# Substitutions in a minibinder against a putative pre-16S rRNA nuclease

The target is a putative pre-16S rRNA nuclease from Gammaproteobacteria.

Target sequence: MKHEVYIAFDYGLKKTGVAIAQSITKTASPLLSLKMNNGEPDWEDIDSIFENFKPNCAIFGMPKKQINEANSLAKRINNFSSKIEKRYEISIRFINEHLTSKIAKDKLKEQRQEGILLRQIKKGQIDSMAATIILQEWMNREEE

Starting binder sequence: QIELGKLFMKKRLEVLEEAKKESFNEAARKILKKVIEEVKDDEEAKAEFKRQLEELAKRYKAQ

The predicted pose of the binder on its target:
């Protein structure tokens, strides 16, 4: 069986959530939230992630709403993914994320109600969990 | 954050390797004990690894 490492980005202009997974375990985990300067990352931070995990496939959440020029986020996601592809020479995949932020919030609410993360839910945890849901859903769909 | 991610990835693989020798639940319990000792007072990390073990169990049993 081929061992692959997957990375997922929940791209944002101010923050980008990051998650990581392996093909063997098919289990996504939150990694961190990147601070973005109007959609531009500190590439040293991303280089460090790639050096440590050596992913060979990157998955990006893509919004479904196609509202002409108002869909500049989709254009930014495409630009960012292209930079990742060229810089690290890895495969790029997309998945629609209509419900991923809601799912991420619901998961954290469940954990809060169970007393696991009551006082420690931070904005970065929401971003990285959203990326985790993107990655887990992508892996689940690939089994179909 | 990176170091914790590396630890969790390694430990999930160890669960699958141990599950070849014993039941998945026994393997998961053994490895969870090691992770709890490794992360000590980090309750967020403990909860997250437990969540990952639940997802791993779903993938393992779906095979």
């Amino acid at each position: 069986m081929k061992h692959e490492v997957y990375i997922a980005f929940d791209y944002g202009l101010k923050k980008t959530g990051v998650a990581i997974a392996q093909s063997i375990t098919k289990t996504a985990s939150p990694l961190l939230s990147l601070k973005m300067n109007n959609g531009e990352p500190d590439w040293e931070d991303i280089d460090s992630i790639f050096e440590n995990f050596k992913p060979n496939c990157a998955i990006f959440g893509m919004p479904k709403k196609q509202i002409n020029e108002a869909n500049s986020l989709a254009k930014r996601i495409n630009n960012f993914s292209s930079k990742i592809e060229k810089r690290y020479e890895i495969s790029i995949r997309f998945i629609n994320e209509h419900l991923t932020s809601k799912i991420a919030k619901d998961k954290l609410k469940e954990q809060r109600q169970e007393g696991i993360l009551l006082r420690q839910i931070k904005k970065g945890q929401i971003d990285s969990m959203a990326a985790t849901i993107i990655l887990q859903e992508w892996m689940n769909r690939e089994e179909e | 954050q990176i170091e914790l991610g590396k630890l969790f990835m390694k430990k999930r693989l160890e669960v699958l390797e141990e599950a070849k020798k014993e039941s998945f639940n026994e393997a998961a319990r053994k490895i969870l004990k090691k992770v709890i000792e490794e992360v000590k007072d980090d309750e967020e990390a403990k909860a997250e690894f437990k969540r990952q073990l639940e997802e791993l169990a779903k993938r393992y049993k779906a095979q």

Every structure and binding outcome here comes from prediction rather than measurement.

## Trial 1: Lys6Asp/Gln52Ser

Computed for Lys6Asp/Gln52Ser: much weaker binding than the starting design. Originally, binder Lys6 in helix 1 hydrogen-bonds to target Asn52 and rests against Phe53, while binder Gln52 in helix 3 meets target Ser29. The variant cannot be placed reliably on the target. Both new side chains may be too short for these contacts, but their effects cannot be separated. The starting design stays.

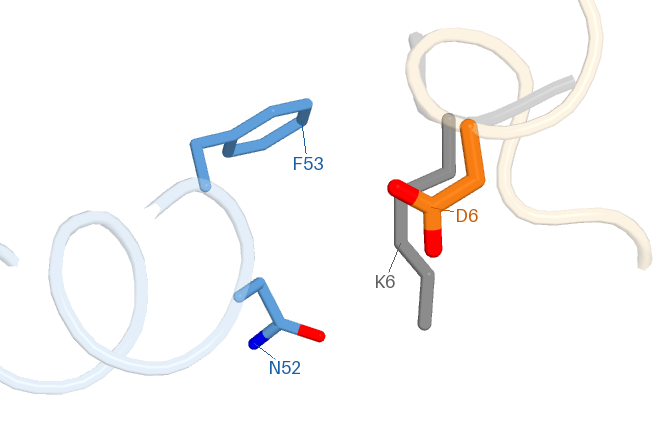
Lys6Asp overlaid on the earlier pose near target Asn52 and Phe53, with the old side chain gray, the new one orange and target residues blue. Here and below, any dashes link polar atoms that lie close in one sampled model; the description keeps to bonds found in a majority of the models.

## Trial 2: Glu44His

Glu44His is worth a look, because it improves predicted binding. In binder helix 3, Glu44 lies against target Gln120 and hydrogen-bonds to Gln125. Histidine keeps that bond and packs against target Leu117 and Gln125 instead. Its ring plausibly offers a better packing surface than a carboxylate while remaining polar. His44 is carried forward.

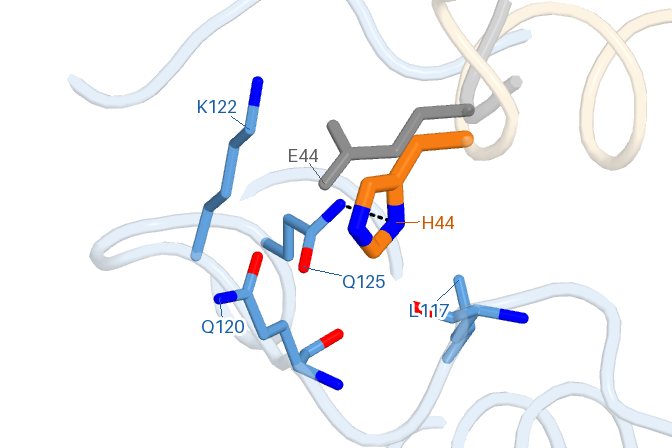
Glu44His with target Leu117, Gln120, Lys122 and Gln125.

## Trial 3: Arg51Lys

For Arg51Lys, predicted affinity is down from the best design so far. Binder Arg51, in helix 3, hydrogen-bonds to the backbone of target Ala28 and leans on Met129. Lysine does neither and only grazes target Gln111. Elsewhere, binder His44 leaves target Leu117, and binder Arg12 rearranges at target Thr27. Lysine probably lacks the reach and flat guanidinium group that suit this site. Arg51 stays.

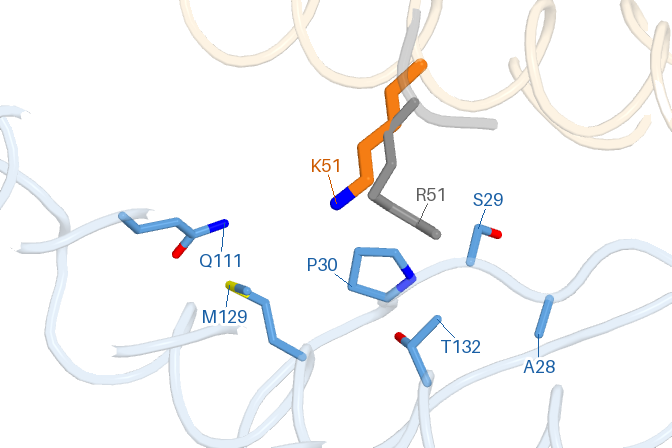
Arg51Lys among target residues including Ala28, Gln111 and Met129.

## Trial 4: Ile2Lys

Carrying Ile2Lys, the binder forms a predicted interaction far weaker than that of the best design so far. Binder Ile2 opens helix 1 and nestles against target Ser48, Ile49, Asn52 and Phe53. With lysine, no dependable bound arrangement emerges. The likely cause is that a charged group replaces a compact hydrocarbon on a partly hydrophobic patch. Ile2 is retained.

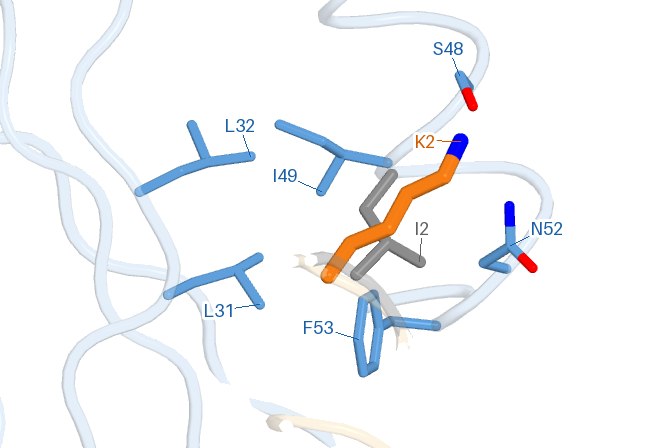
Ile2Lys overlaid on the earlier pose near target Ser48, Ile49, Asn52 and Phe53.

## Trial 5: Arg59Lys

The substitution is Arg59Lys, and the computed call is weakened binding relative to the best design so far. At this position in binder helix 3, both residues touch target Lys26, hydrogen-bond to Asn140 and form a salt bridge with Glu143, so local contacts do not explain the result. Packing lost elsewhere may contribute: binder His44, Ala47 and Glu55 part from target Leu117, Ile116 and Thr27, respectively. The substitution is dropped.

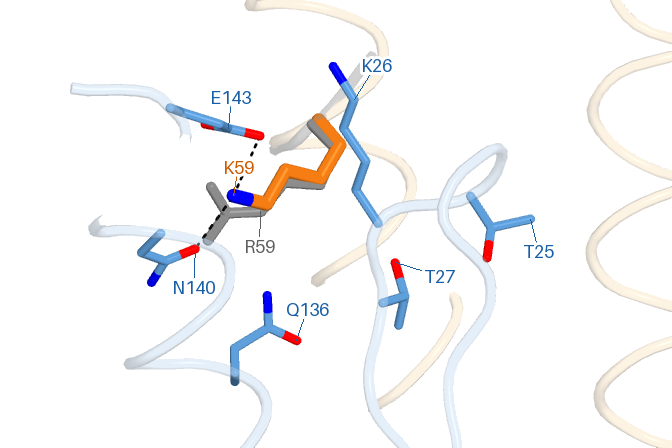
Arg59Lys among target residues including Lys26, Asn140 and Glu143.

## Trial 6: Gln1Ser

Gln1Ser is under evaluation, and the resulting binder is predicted to bind more tightly than the best design so far. In the binder's N-terminal loop, Gln1 only brushes target Leu31. Ser1 forms a backbone-to-backbone hydrogen bond with this strand residue, perhaps because a smaller side chain lets the main chain approach.

Binder Gln52 also gains a hydrogen bond to target Ser29. In exchange, binder His44 loses its bond to target Gln125, and binder Ile2 and Ala47 lose packing with target Ser48 and Ile116, respectively. Ser1 is carried forward with His44.

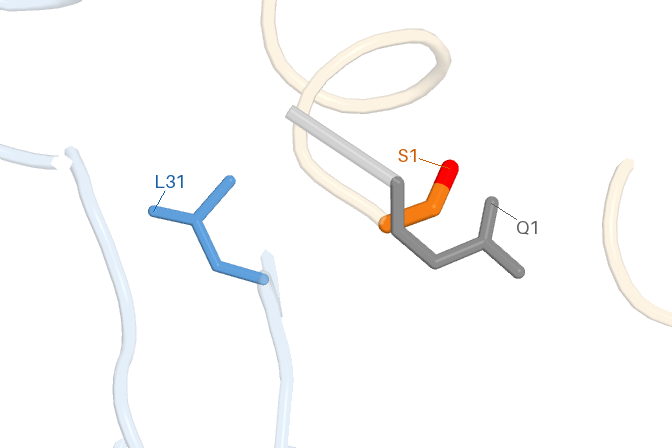
Gln1Ser beside target Leu31.

## Trial 7: Glu55Asn

Computed for Glu55Asn: much weaker binding than the best design so far. Binder Glu55, in helix 3, sits against target Thr27 and Gln136 and hydrogen-bonds to the latter. Asparagine scarcely reaches either.

Binder Arg51 also loses its packing with target Met129, and binder Gln52 its bond to target Ser29. Binder Arg59 loses its bond to target Asn140 and comes near the like charge of target Lys26. Poor packing at position 55 may therefore unsettle this whole face of the helix. Glu55 stays.

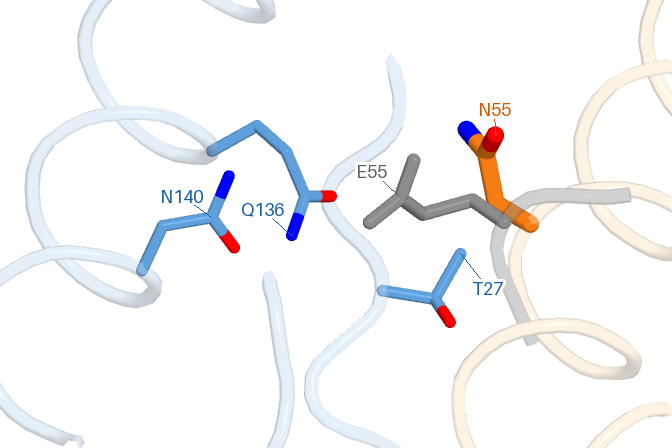
Glu55Asn with target Thr27, Gln136 and Asn140.

## Trial 8: Arg12Gln/Arg59Ala

Arg12Gln/Arg59Ala merits attention, because it improves predicted binding over the best design so far. In binder helix 1, Arg12 lies against target Thr25 and Thr27 and bonds to the Thr27 backbone. Glutamine preserves all this and adds hydrogen bonds to target Gln22, Thr25 and Ser29. Its amide can both donate and accept, which seems to suit this polar cluster.

Binder Ala59 gives up the links to target Asn140 and Glu143 and only skims Thr25 and Lys26. The backbones of binder Met9 and Leu56 gain hydrogen bonds to target Gln22 and Thr27, respectively. Neither substitution is tested alone, so the gain belongs to the pair, and both are carried forward.

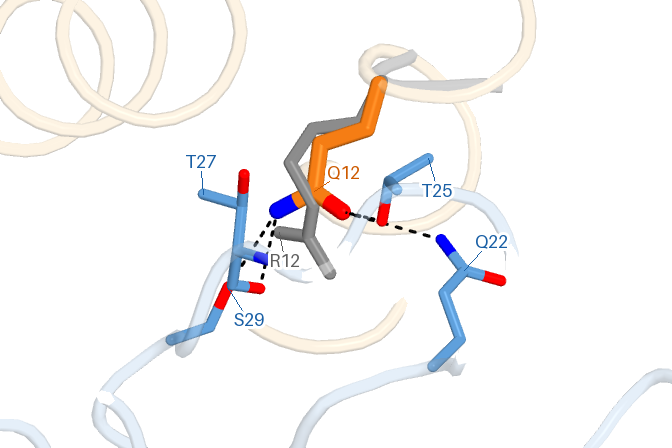
Arg12Gln with target Gln22, Thr25, Thr27 and Ser29.

## Trial 9: Ile2Tyr

For Ile2Tyr, predicted affinity is sharply down from the best design so far. Binder Ile2 fits against target Ile49, Asn52 and Phe53, whereas the tyrosine variant has no trustworthy placement. Lysine and tyrosine are both longer than isoleucine and end in polar groups, which suggests that this patch prefers a compact, nonpolar side chain. Ile2 stays.

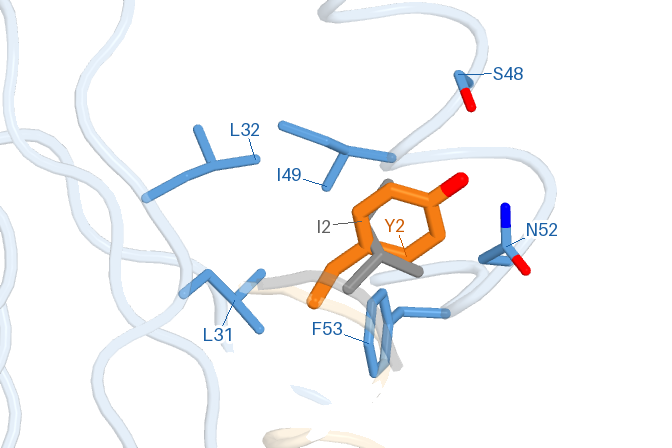
Ile2Tyr overlaid on the earlier pose near target Ile49, Asn52 and Phe53.

## Trial 10: Gly5Ile

With Gly5Ile, the modelled interaction is far weaker than that of the best design so far. Binder Gly5, in helix 1, makes only glancing contact with target Leu31 and Phe53. The variant's position on the target is uncertain. A bulky, branched side chain probably overfills the gap and holds the helix away. Gly5 is retained.

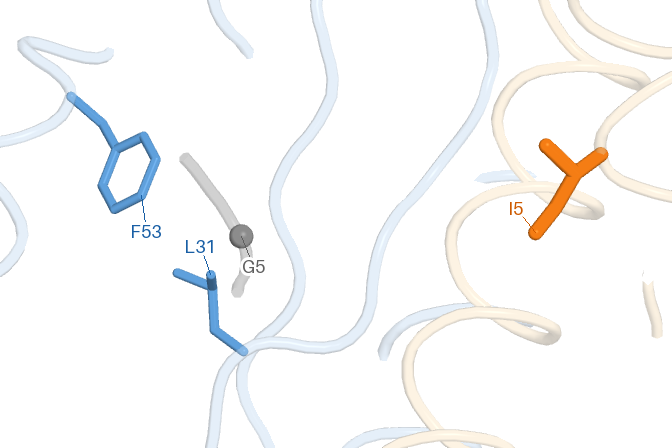
Gly5Ile overlaid on the earlier pose near target Leu31 and Phe53.

## Trial 11: Lys6Ser/Glu55Ser

The substitutions are Lys6Ser/Glu55Ser, and the computed call is greatly weakened binding relative to the best design so far. Binder Lys6 engages target Asn52 and Phe53, and binder Glu55 engages target Thr27 and Gln136, each combining packing with hydrogen bonding. The variant yields no reliable complex. Serine may be too short at either site, though this trial cannot apportion the loss. Neither substitution is kept.

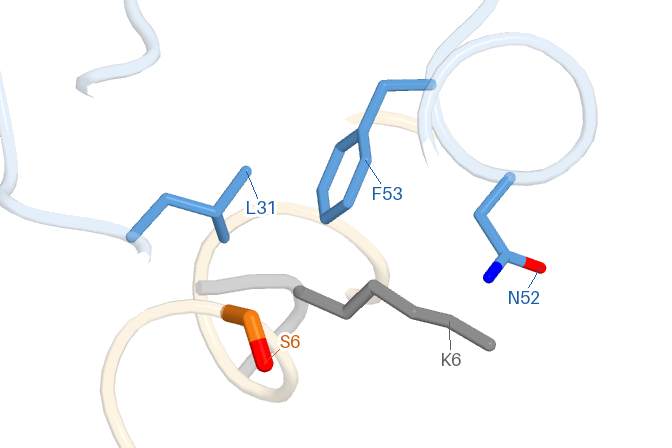
Lys6Ser with target Leu31, Asn52 and Phe53.

## Trial 12: Leu56Asn

Leu56Asn is the substitution being evaluated, and the result is a predicted binder much looser than the best design so far. In binder helix 3, Leu56 presses against target Thr25 while its backbone hydrogen-bonds to Thr27. Asparagine keeps the backbone bond but loses the packing. This suggests that leucine's nonpolar bulk matters against the target loop, and it may also support the binder's own fold. Leu56 stays.

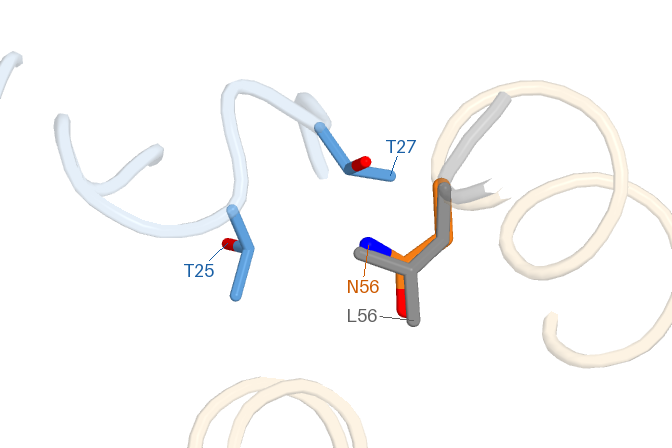
Leu56Asn with target Thr25 and Thr27.

## Trial 13: Glu55Thr

Computed for Glu55Thr: binding about level with the best design so far. Threonine still packs against target Thr27 and Gln136 but lacks glutamate's hydrogen bond to Gln136. The bonds from binder Arg51 to target Ala28 and from binder Leu56 to target Thr27 also disappear, at little apparent cost.

Packing thus seems more important than charge at position 55, which fits the poor showing of asparagine. That comparison is imperfect, because the asparagine variant still has binder Arg12 and Arg59. Glu55 is retained.

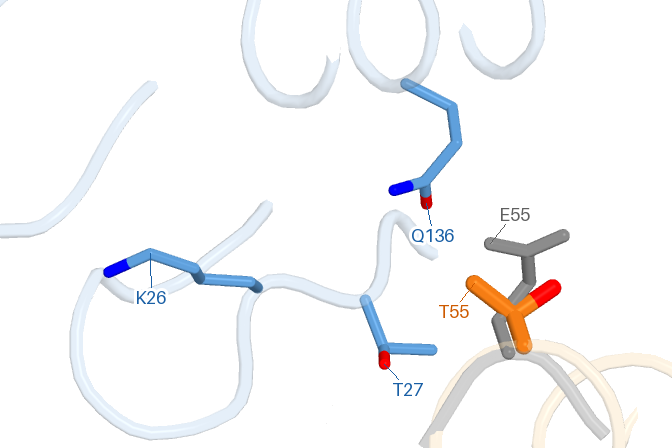
Glu55Thr with target Lys26, Thr27 and Gln136.

## Trial 14: Gln12Tyr/Leu16Asn

Gln12Tyr/Leu16Asn is worth a look, because it severely impairs predicted binding compared with the best design so far. In binder helix 1, Gln12 hydrogen-bonds to target Gln22, Thr25, Ser29 and the Thr27 backbone, while binder Leu16 covers target Ile24 and Thr25. No convincing bound structure results for the variant. Tyrosine may crowd the polar network and asparagine may remove hydrophobic cover, and either could account for the loss. Both are dropped.

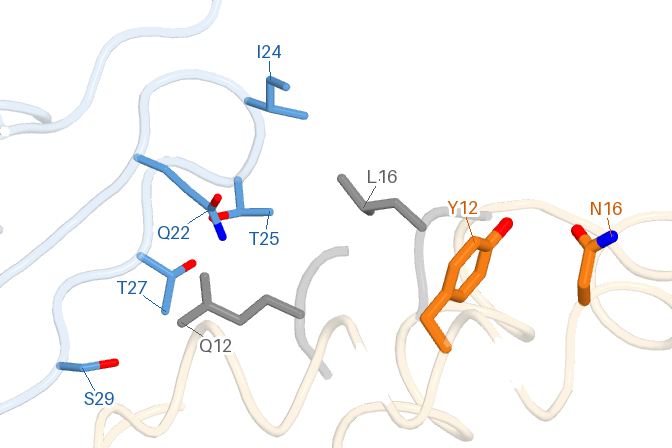
Gln12Tyr/Leu16Asn overlaid on the earlier pose near target Gln22, Ile24, Thr25, Thr27 and Ser29.

## Trial 15: Lys6Ala

For Lys6Ala, predicted affinity falls far below that of the best design so far. Alanine cannot reproduce the hydrogen bond from binder Lys6 to target Asn52 and offers less surface to Phe53, and the variant's binding mode is unresolved. This single substitution isolates position 6, where lysine's length and amino group probably both help. Losing lysine could also explain the earlier aspartate and serine pairs, without clearing their partner substitutions. Lys6 stays.

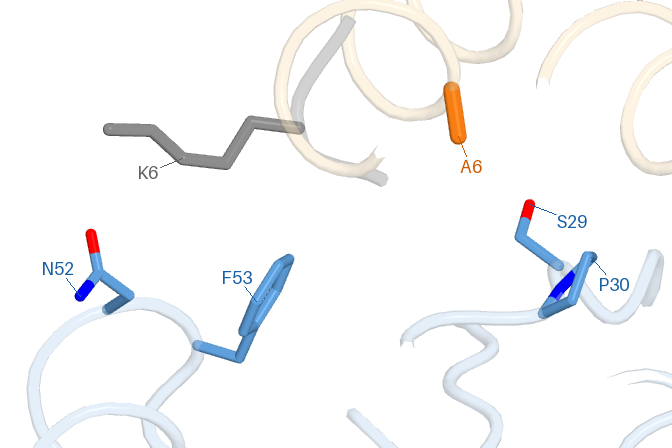
Lys6Ala overlaid on the earlier pose near target Ser29, Pro30, Asn52 and Phe53.

## Trial 16: Gly5Ala

Carrying Gly5Ala, the binder forms a predicted interaction that roughly matches that of the best design so far. The added methyl turns glycine's faint contact with target Phe53 into packing, but binder Ile2 loses contact with target Ile49, and these changes may cancel. The gap apparently accommodates alanine but not isoleucine. Gly5 is retained.

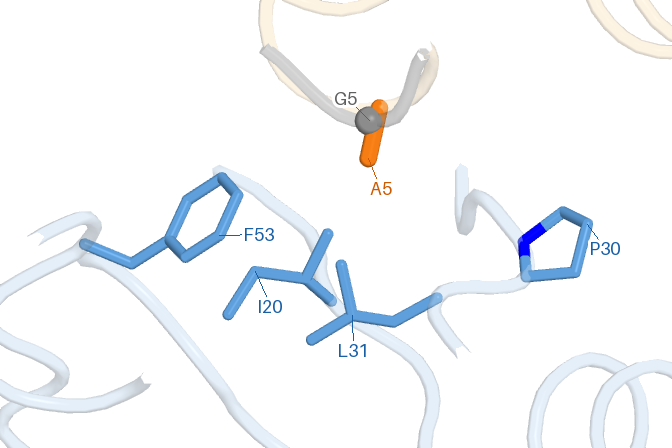
Gly5Ala with target Ile20, Pro30, Leu31 and Phe53.

## The final design

The best design overall carries Gln1Ser/Arg12Gln/Glu44His/Arg59Ala. It is predicted to bind far better than the starting design, and its interface is modelled with confidence.

Final binder sequence: SIELGKLFMKKQLEVLEEAKKESFNEAARKILKKVIEEVKDDEHAKAEFKRQLEELAKAYKAQ

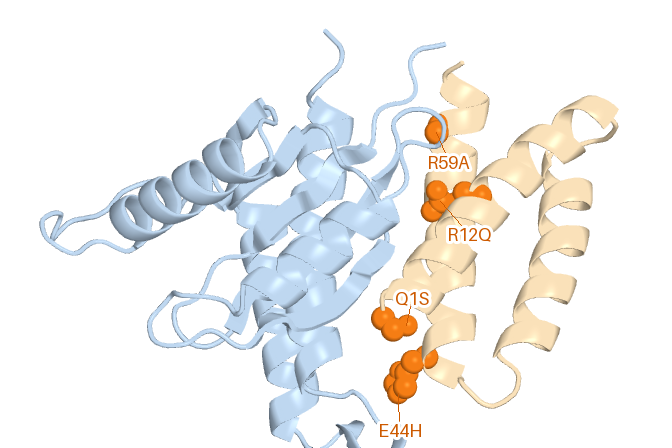
The final complex, with the target pale blue, the binder pale orange and side chains that differ from the start as orange spheres.

## What this target wants from a binder

Against the target helix bearing Ile49, Asn52 and Phe53, the predictions favor a compact hydrophobic isoleucine at binder position 2, glycine or alanine at 5, and a long, hydrogen-bonding lysine at 6. They also favor serine at binder position 1, with its backbone bonded to target Leu31.

Along the target stretch from Gln22 to Ser29, they favor hydrogen bonds flanked by nonpolar packing. Binder Gln12 and Gln52 supply the amides, although Gln12 is introduced only alongside Ala59. Binder Met9, Leu13, Leu16 and Leu56 supply the packing, with only Leu56 tested alone.

Elsewhere on binder helix 3, the predictions favor histidine at 44, arginine at 51, and a residue at 55 that stays against target Thr27 and Gln136, such as glutamate or threonine. The salt bridge from binder position 59 appears dispensable when Gln12 is present.

The predictions argue against long, polar-tipped residues at binder position 2, bulk at 5, short side chains at 6, lysine in place of arginine at 51 or 59, and asparagine at 55 or 56.